Interviewer: What kind of surface does this nanobody cover on its target, a PH domain-containing protein from Pseudomonas?

Designer: A mixed one. A strand supplies arginines and nonpolar or aromatic side chains, and nearby helices add more oily surface. A binder here has to satisfy positive charge and cover grease at once. Every verdict on binding we discuss is a prediction scored from a modelled interface, and the structures are computed too; nothing is measured.

Interviewer: Here are the two chains, each numbered sequentially from its first residue, so the nanobody numbers follow no antibody scheme. The target sequence may be one domain of the full protein.
Target: MTPAEREHDAQLAEAYWATRERKTFAVDMAAGDGRKTTYHRTIYVRASTAQEATDWAREHRSMFNTPKQVGFRARLAGPMELGCTAR
Starting nanobody: QVQLQESGGGLVQAGGSLRLSCAASGRTFSDYSMGWFRQAPGKEREFVATIFWIRGSTYYTDSVKGRFTISRDNAKNTVYLQMNSLKPDDTAVYYCAASPPIIEGGRPVFEPAYWGQGTQVTVSS

Interviewer: Which contacts does that starting design make?

Designer: In CDR1, the binder's Asp31 forms a salt bridge with the target's Arg41. In CDR2, Trp53 packs against the target's Ile43 and Phe64, and Ile54 against its Met63. CDR3 does the most. Pro100 covers the target's Tyr44 and Leu82, while Pro101 and Ile102 also pack on Tyr44. Pro101 and Ile103 make backbone-to-backbone hydrogen bonds, Pro101 with Tyr44 and Ile103 with Tyr44 and Arg46. Ile103 also packs on Val45 and Trp56. Glu104 and Glu111 both form salt bridges with Arg46. This is the first baseline.

Interviewer: Take D31N in CDR1 together with E104T in CDR3. What happens to binding?

Designer: Predicted binding decreases, so the baseline stays. Asp31 had bridged the target's Arg41, and Glu104 had packed on and bridged Arg46. The model finds no reliable placement for either new side chain. Asparagine and threonine carry no charge, so the likely cost is the loss of two partners for arginines, though the pair can't say which matters more.

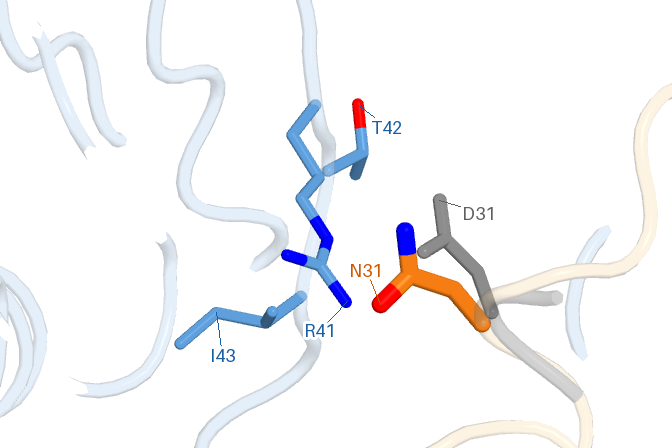
D31N laid onto the earlier design's pose, with the old side chain in gray, the new one in orange and the target's Arg41, Thr42 and Ile43 in blue. Each close-up shows one of several predicted models, with close polar atoms joined by dashes; the text follows the consensus of the predictions, so the two can differ.

Interviewer: Next, P101H and Y114L, both in CDR3. Does this candidate retain less affinity for the target than the baseline?

Designer: Yes, it is predicted to retain less, and the baseline is unchanged. Pro101 had packed on the target's Tyr44 and shared a backbone hydrogen bond with it; Tyr114 only grazed Met80 and Glu81. Neither new residue has a trustworthy modelled position. Histidine is larger and more polar than proline, which may suit the spot beside Tyr44 poorly, but Y114L could contribute too.

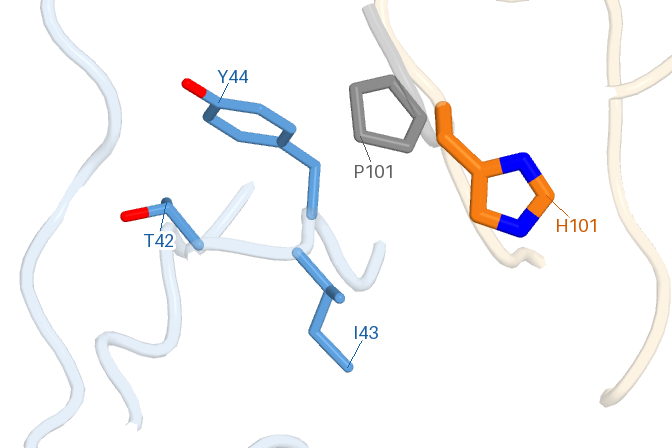
Close-up of P101H with the target's Thr42, Ile43 and Tyr44.

Interviewer: P101D with E104S. Is this a worse binder than the baseline?

Designer: Yes, it is predicted to bind far worse, and it is set aside. The starting contacts are the ones just described: Pro101 on the target's Tyr44, Glu104 on its Arg46. Neither replacement settles into a dependable pose. One plausible reading is that a charged residue replaces a nonpolar one at 101 while a needed charge disappears at 104. The two effects can't be separated.

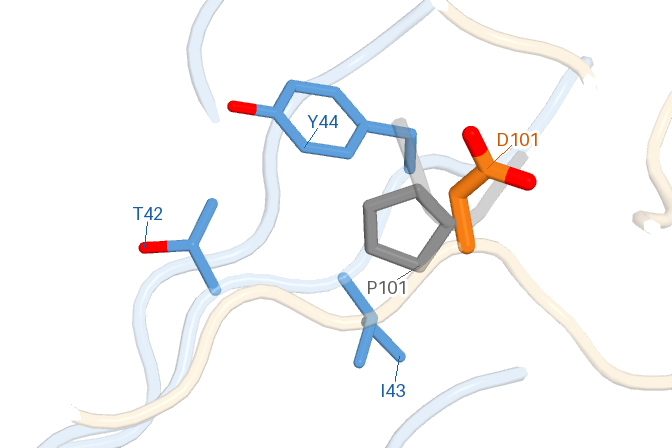
Close-up of P101D with the target's Thr42, Ile43 and Tyr44.

Interviewer: Now a single replacement in CDR3, P100Y. What happens to binding?

Designer: Binding is expected to decrease, so the baseline holds. Because the replacement stands alone, the drop belongs to it. Pro100 had packed on the target's Tyr44 and Leu82, and the tyrosine has no confident position there. Its bulky ring may simply be hard to fit.

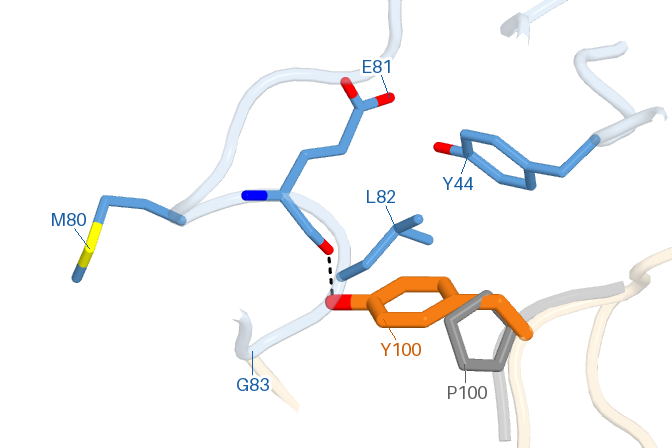
Close-up of P100Y with the target's Tyr44, Met80, Glu81, Leu82 and Gly83.

Interviewer: S30D in CDR1 plus W53F in CDR2. Does the candidate retain less affinity than the baseline?

Designer: No, it is predicted to hold more, and it becomes the new baseline. Ser30 had no steady target contact; Asp30 lightly touches the target's Arg41. Trp53 had packed on Ile43 and Phe64, while Phe53 keeps only Phe64. Elsewhere, the binder's Asp31 now packs on Arg41 as well as bridging it, and Ile102 packs on Arg46. Added negative charge near Arg41 may help, but the share owed to each replacement is unknown.

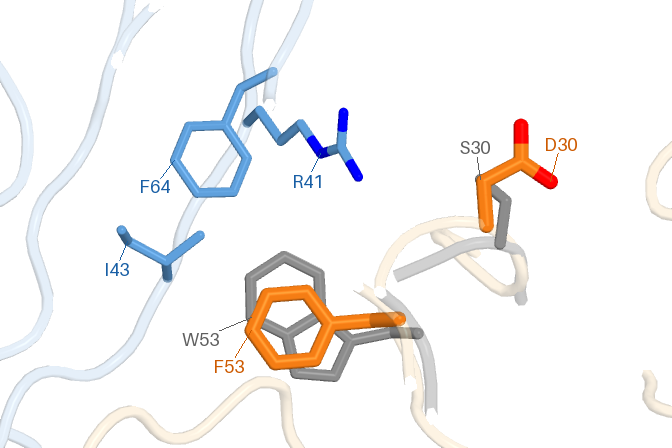
Close-up of W53F and S30D with the target's Arg41, Ile43 and Phe64.

Interviewer: On that new baseline, P101W and E111H in CDR3. Is the result a worse binder?

Designer: Yes, far worse by prediction, and it is not carried forward. Pro101 had packed on the target's Ile43 and Tyr44 and kept its backbone hydrogen bond to Tyr44, while Glu111 had bridged Arg46. Neither new side chain is placed with confidence. Tryptophan is much bulkier than proline, and histidine lacks glutamate's negative charge, so either change could hurt.

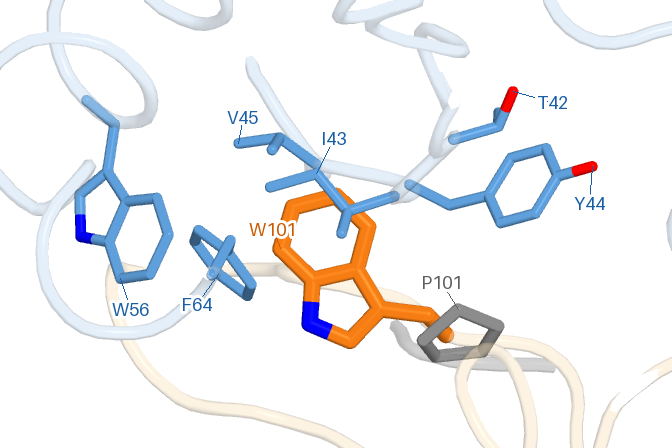
P101W laid onto the earlier design's pose, with the target's Thr42, Ile43, Tyr44, Val45, Trp56 and Phe64.

Interviewer: D30W in CDR1 with I54L in CDR2. What happens to binding?

Designer: Predicted binding stays about where it was, and the baseline is kept. Asp30 had only brushed the target's Arg41, whereas Trp30 packs on it. Ile54 had packed on Met63, and Leu54 covers both Met63 and Phe64. The extra contact brings no predicted gain, and the contacts don't show why.

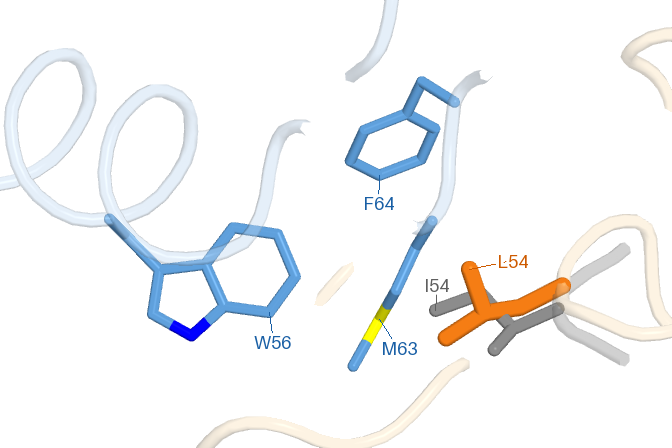
Close-up of I54L with the target's Trp56, Met63 and Phe64.

Interviewer: P100E on its own, in CDR3. Does it retain less affinity than the baseline?

Designer: No, it is predicted to retain about the same, so the baseline remains. Pro100 had packed on the target's Tyr44 and Leu82; Glu100 keeps Tyr44 and gives up Leu82. That suggests the Leu82 contact is not essential by itself, and that this position can accept a charged side chain.

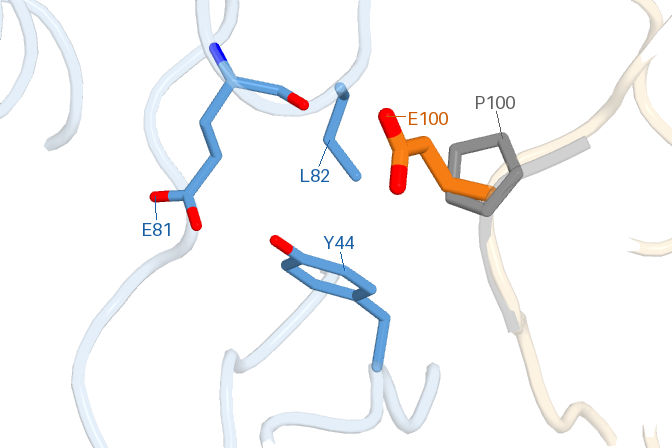
Close-up of P100E with the target's Tyr44, Glu81 and Leu82.

Interviewer: Another single replacement in CDR3, E104D. Is this a worse binder than the baseline?

Designer: No, it is predicted to bind better, and it is the new baseline. Glu104 had packed on and bridged the target's Arg46. Asp104 keeps both interactions and adds a salt bridge to Arg22, while the binder's Ile102 loses its packing on Arg46. The shorter acid keeps the negative charge, and pairing with two arginines instead of one probably explains the gain.

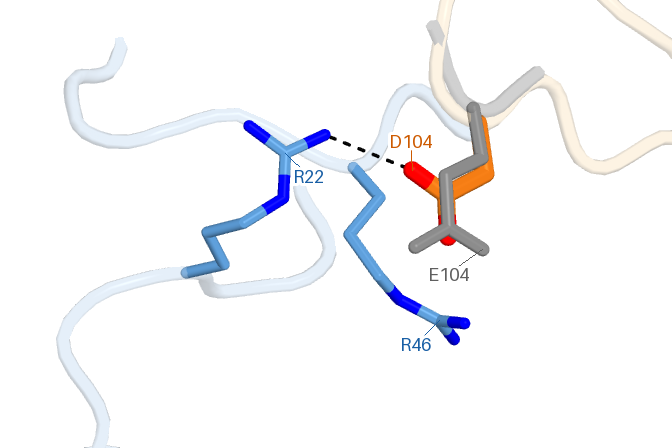
Close-up of E104D with the target's Arg22 and Arg46.

Interviewer: R55G in CDR2 with G105Q in CDR3. What happens to binding?

Designer: Binding is predicted to increase, and this candidate becomes the baseline. The contacts say little about why. Position 55 has no steady target contact before or after, and residue 105 only skims the target's Arg22 in both versions. The binder's Phe53 even loses its firm packing on Phe64, leaving a light touch. Removing a positive charge near an arginine-bearing surface might help, but that is a guess, and the gain belongs to the pair.

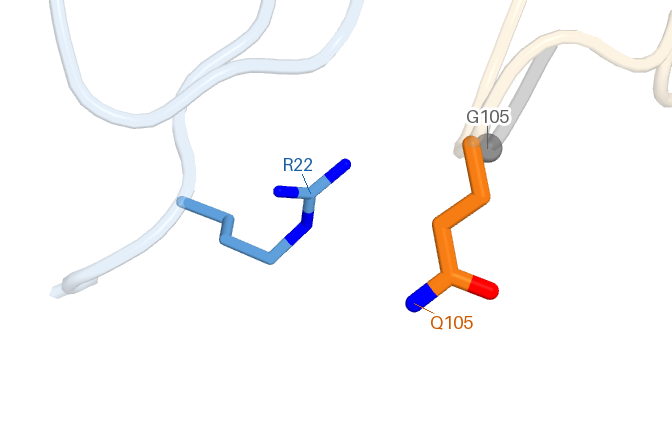
Close-up of G105Q with the target's Arg22.

Interviewer: I103L and G106L, both in CDR3. Does the candidate retain less affinity than the baseline?

Designer: Yes, far less by prediction, and the baseline stays. Ile103 had made backbone hydrogen bonds with the target's Tyr44 and Arg46 and packed on Trp56; Gly106 had lightly touched Trp56. The model has no reliable pose for either leucine. Leucine is much larger than glycine, so crowding near Trp56 is possible, but I103L may be just as responsible.

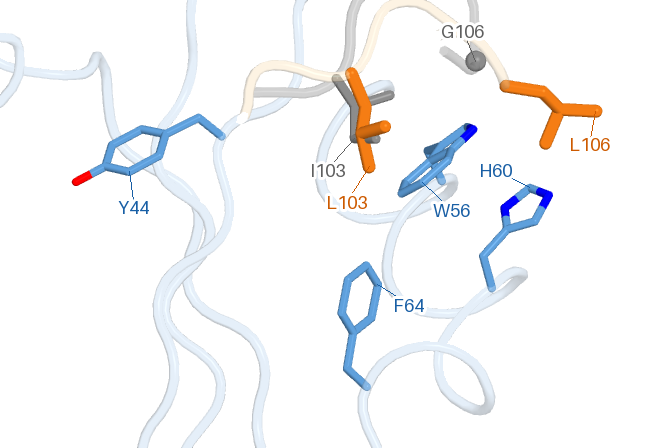
Close-up of I103L and G106L with the target's Tyr44, Trp56, His60 and Phe64.

Interviewer: I54L again, this time with G106F in CDR3. Is this a worse binder than the baseline?

Designer: Yes, it is predicted to bind worse, so it is dropped. On paper the contacts look richer: Ile54 had packed on the target's Met63, and Leu54 reaches Phe64 too, while Phe106 packs on Trp56 where Gly106 had only touched it. The contacts don't explain the loss. They do show that more oily contact is no guarantee of a better prediction.

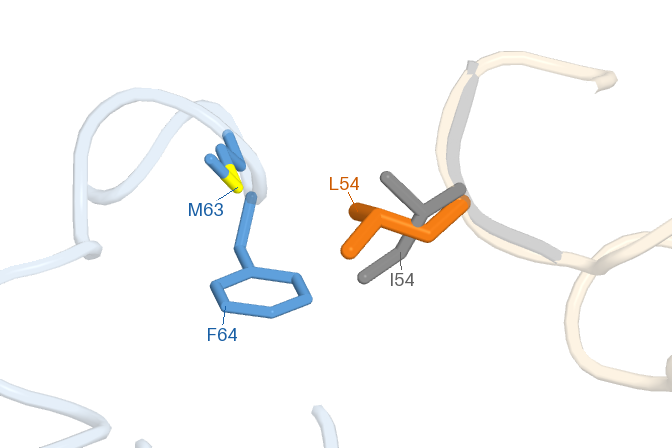
Close-up of I54L with the target's Met63 and Phe64.

Interviewer: D104Y and E111T in CDR3. What happens to binding?

Designer: It is predicted to fall sharply, and the baseline is unchanged. Asp104 had bridged the target's Arg22 and Arg46, and Glu111 had bridged Arg46. Neither replacement has a confident pose. Both acids give way to uncharged residues, so lost charge pairing is the likely reason, shared in unknown proportion.

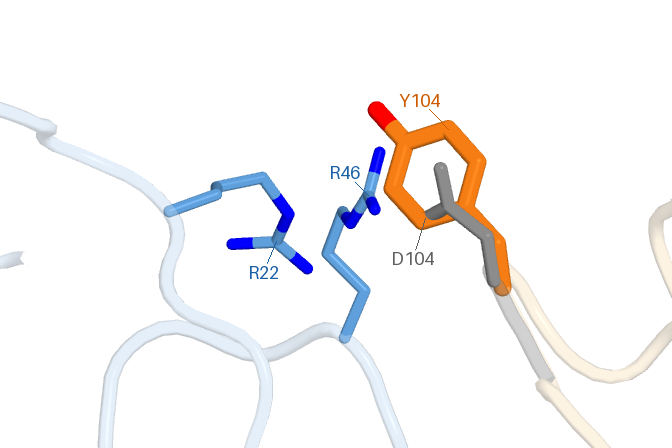
Close-up of D104Y with the target's Arg22 and Arg46.

Interviewer: I54V in CDR2 with P100M in CDR3. Does it retain less affinity than the baseline?

Designer: Yes, the model expects it to retain less, and the baseline holds. Ile54 had packed on the target's Met63, but Val54 has no steady target contact. Pro100 had covered Tyr44 and Leu82, and Met100 keeps only Tyr44. Valine is smaller than isoleucine and may fall short of Met63, though P100M could share the blame.

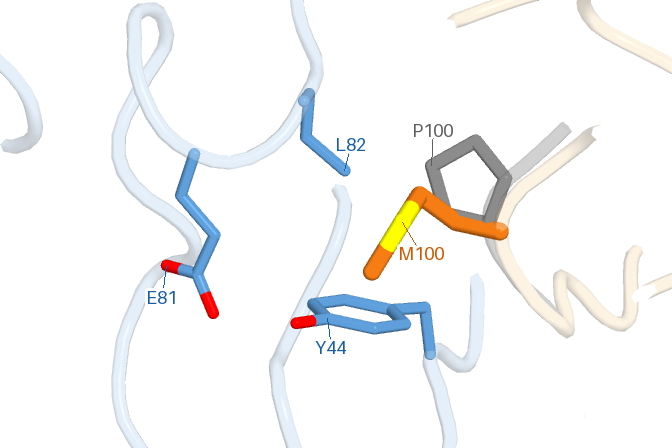
Close-up of P100M with the target's Tyr44, Glu81 and Leu82.

Interviewer: P100R and D104E, both in CDR3. Is this a worse binder than the baseline?

Designer: Yes, far worse by prediction, and it goes no further. Pro100 had packed on the target's Tyr44 and Leu82. Arg100 keeps Tyr44, loses Leu82 and gains a side-chain hydrogen bond to the backbone of Glu81. Asp104 had bridged Arg22 and Arg46, while Glu104 bridges only Arg46. Losing the Arg22 pairing probably costs something, but the size of the drop can't be assigned to either replacement.

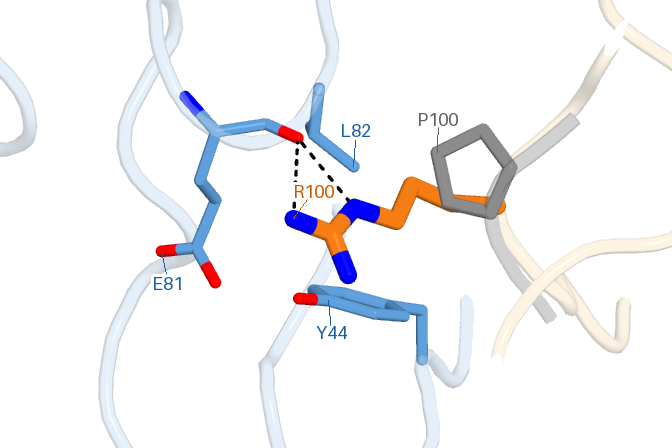
Close-up of P100R with the target's Tyr44, Glu81 and Leu82.

Interviewer: I54S in CDR2 with Q105G in CDR3. What happens to binding?

Designer: A large decrease is predicted, and the baseline stays. Ile54 had packed on the target's Met63; Ser54 only grazes it. Residue 105 lightly touches Arg22 with either side chain, and the binder's Ile103 picks up packing on Val45. Serine is small and polar, a poor match for oily Met63, so it is a reasonable suspect, though Q105G is not cleared.

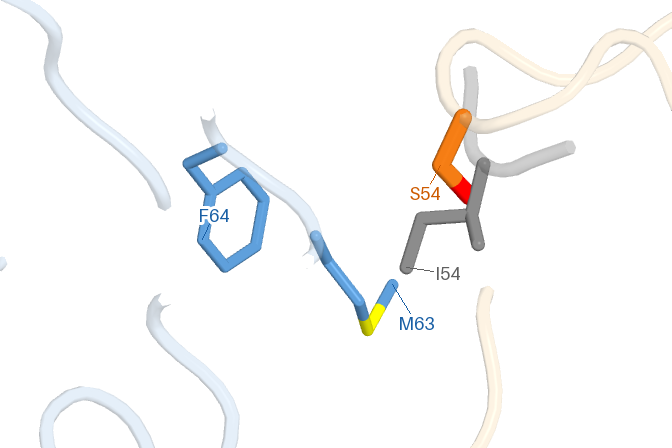
Close-up of I54S with the target's Met63 and Phe64.

Interviewer: F53P in CDR2 and I103V in CDR3. Does the candidate retain less affinity than the baseline?

Designer: Yes, much less by prediction, so the baseline is kept. Phe53 had lightly touched the target's Phe64, and Pro53 has no steady contact. Val103 keeps the backbone hydrogen bonds with Tyr44 and Arg46 and the packing on Trp56, and adds Val45. Yet the binder's Asp104 loses its bridge to Arg46. That lost charge pair may matter, but which replacement disturbs it is unclear.

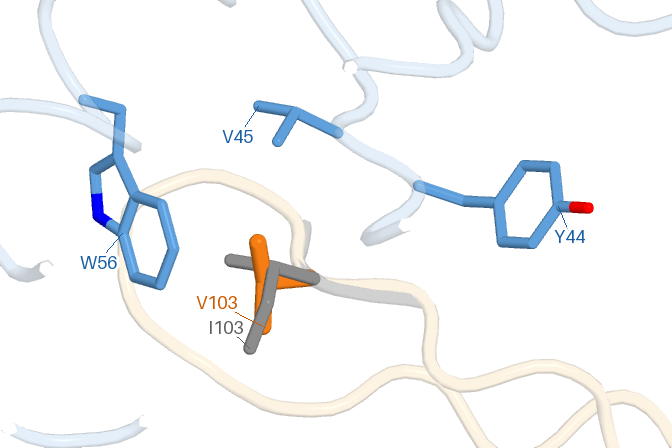
Close-up of I103V with the target's Tyr44, Val45 and Trp56.

Interviewer: P101L and I103M in CDR3. Is this a worse binder than the baseline?

Designer: Yes, it is predicted to bind far worse, and it is rejected. Pro101 had packed on the target's Tyr44 with a backbone hydrogen bond; Leu101 loses that bond and only skims Tyr44 and Phe64. Met103 keeps Ile103's backbone bonds and its packing on Trp56. Elsewhere, the binder's Pro100 loses Leu82 and Asp104 loses its bridge to Arg46. Leucine is nonpolar like proline but larger, so size may be the problem at 101.

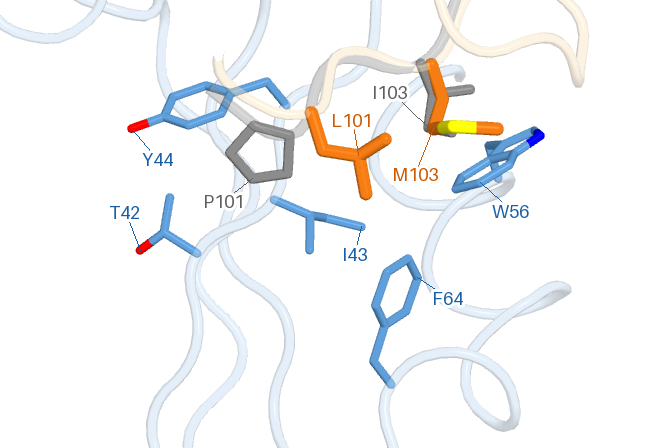
Close-up of I103M and P101L with the target's Thr42, Ile43, Tyr44, Trp56 and Phe64.

Interviewer: P101S with I102L, again in CDR3. What happens to binding?

Designer: It is predicted to drop heavily, and the baseline stands. Ser101 loses Pro101's backbone hydrogen bond and barely meets the target's Tyr44. Leu102 packs on Tyr44, Val45 and Arg46, where Ile102 had covered only Tyr44, and the binder's Tyr114 gains packing on Gly83. Against that, Asp31 loses its bridge to Arg41 and Asp104 its bridge to Arg46. Lost charge pairing probably outweighs the added packing, though the two replacements can't be told apart.

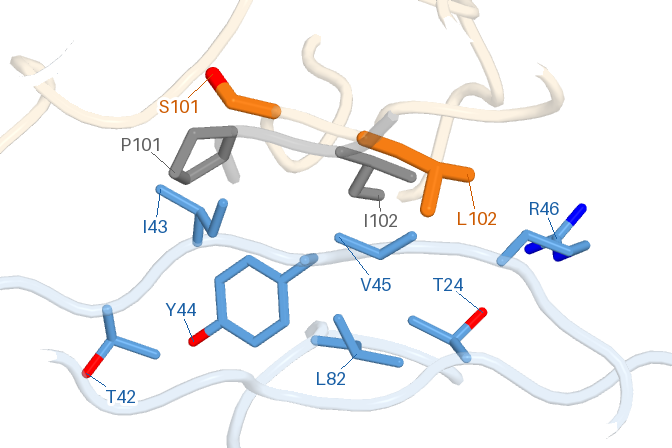
Close-up of I102L and P101S with the target's Thr24, Thr42, Ile43, Tyr44, Val45, Arg46 and Leu82.

Interviewer: Which design comes out best overall?

Designer: The baseline carrying S30D, W53F, R55G, E104D and G105Q. It is predicted to bind far better than the starting nanobody, with a confidently modelled interface.
Best design: QVQLQESGGGLVQAGGSLRLSCAASGRTFDDYSMGWFRQAPGKEREFVATIFFIGGSTYYTDSVKGRFTISRDNAKNTVYLQMNSLKPDDTAVYYCAASPPIIDQGRPVFEPAYWGQGTQVTVSS

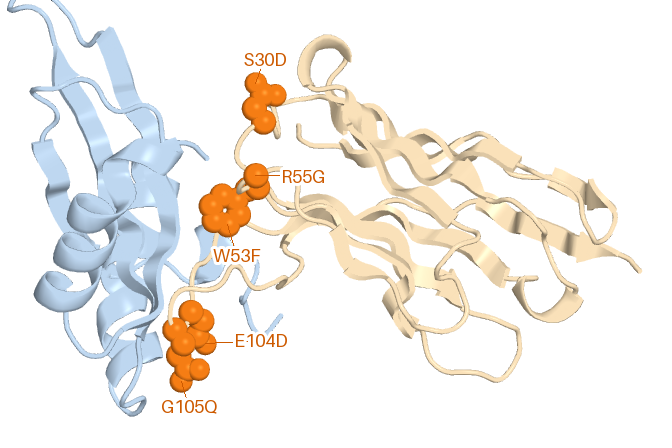
The whole final complex, with the target in pale blue, the binder in pale orange and the side chains that differ from the start as orange spheres.

Interviewer: What does this target want from a binder?

Designer: The predictions favor acids facing its arginines. Position 104 gives the clearest lesson: aspartate beats glutamate when tested alone, apparently by pairing with both Arg22 and Arg46, and every candidate with an uncharged residue there does worse. Keeping Glu111 opposite Arg46 and Asp31 opposite Arg41 is also favored, though their replacements were only tried alongside others.

Interviewer: And the oily part?

Designer: At 101, keep the compact, nonpolar proline against Tyr44. Histidine, aspartate, tryptophan, leucine and serine all come out worse, though always with a second replacement. Position 100 is more tolerant: glutamate alone is about neutral, while tyrosine alone is worse. At 54, a side chain large and oily enough to reach Met63 is favored; candidates with valine or serine decline, and leucine gives mixed results depending on its partner. Isoleucine at 103 is the safest choice, since candidates with leucine, valine or methionine all fall far behind, even when its contacts survive.

Interviewer: What should a designer avoid?

Designer: Avoid removing the acids, and be wary of filling Gly106, since both candidates with a bulky residue there do worse. Phenylalanine at 53 sits in the best design and proline there in a much weaker one, but neither was isolated. The gains that came with positions 30, 55 and 105 also belong to pairs. Above all, don't just count contacts: here, several candidates gain packing and are still predicted to bind worse.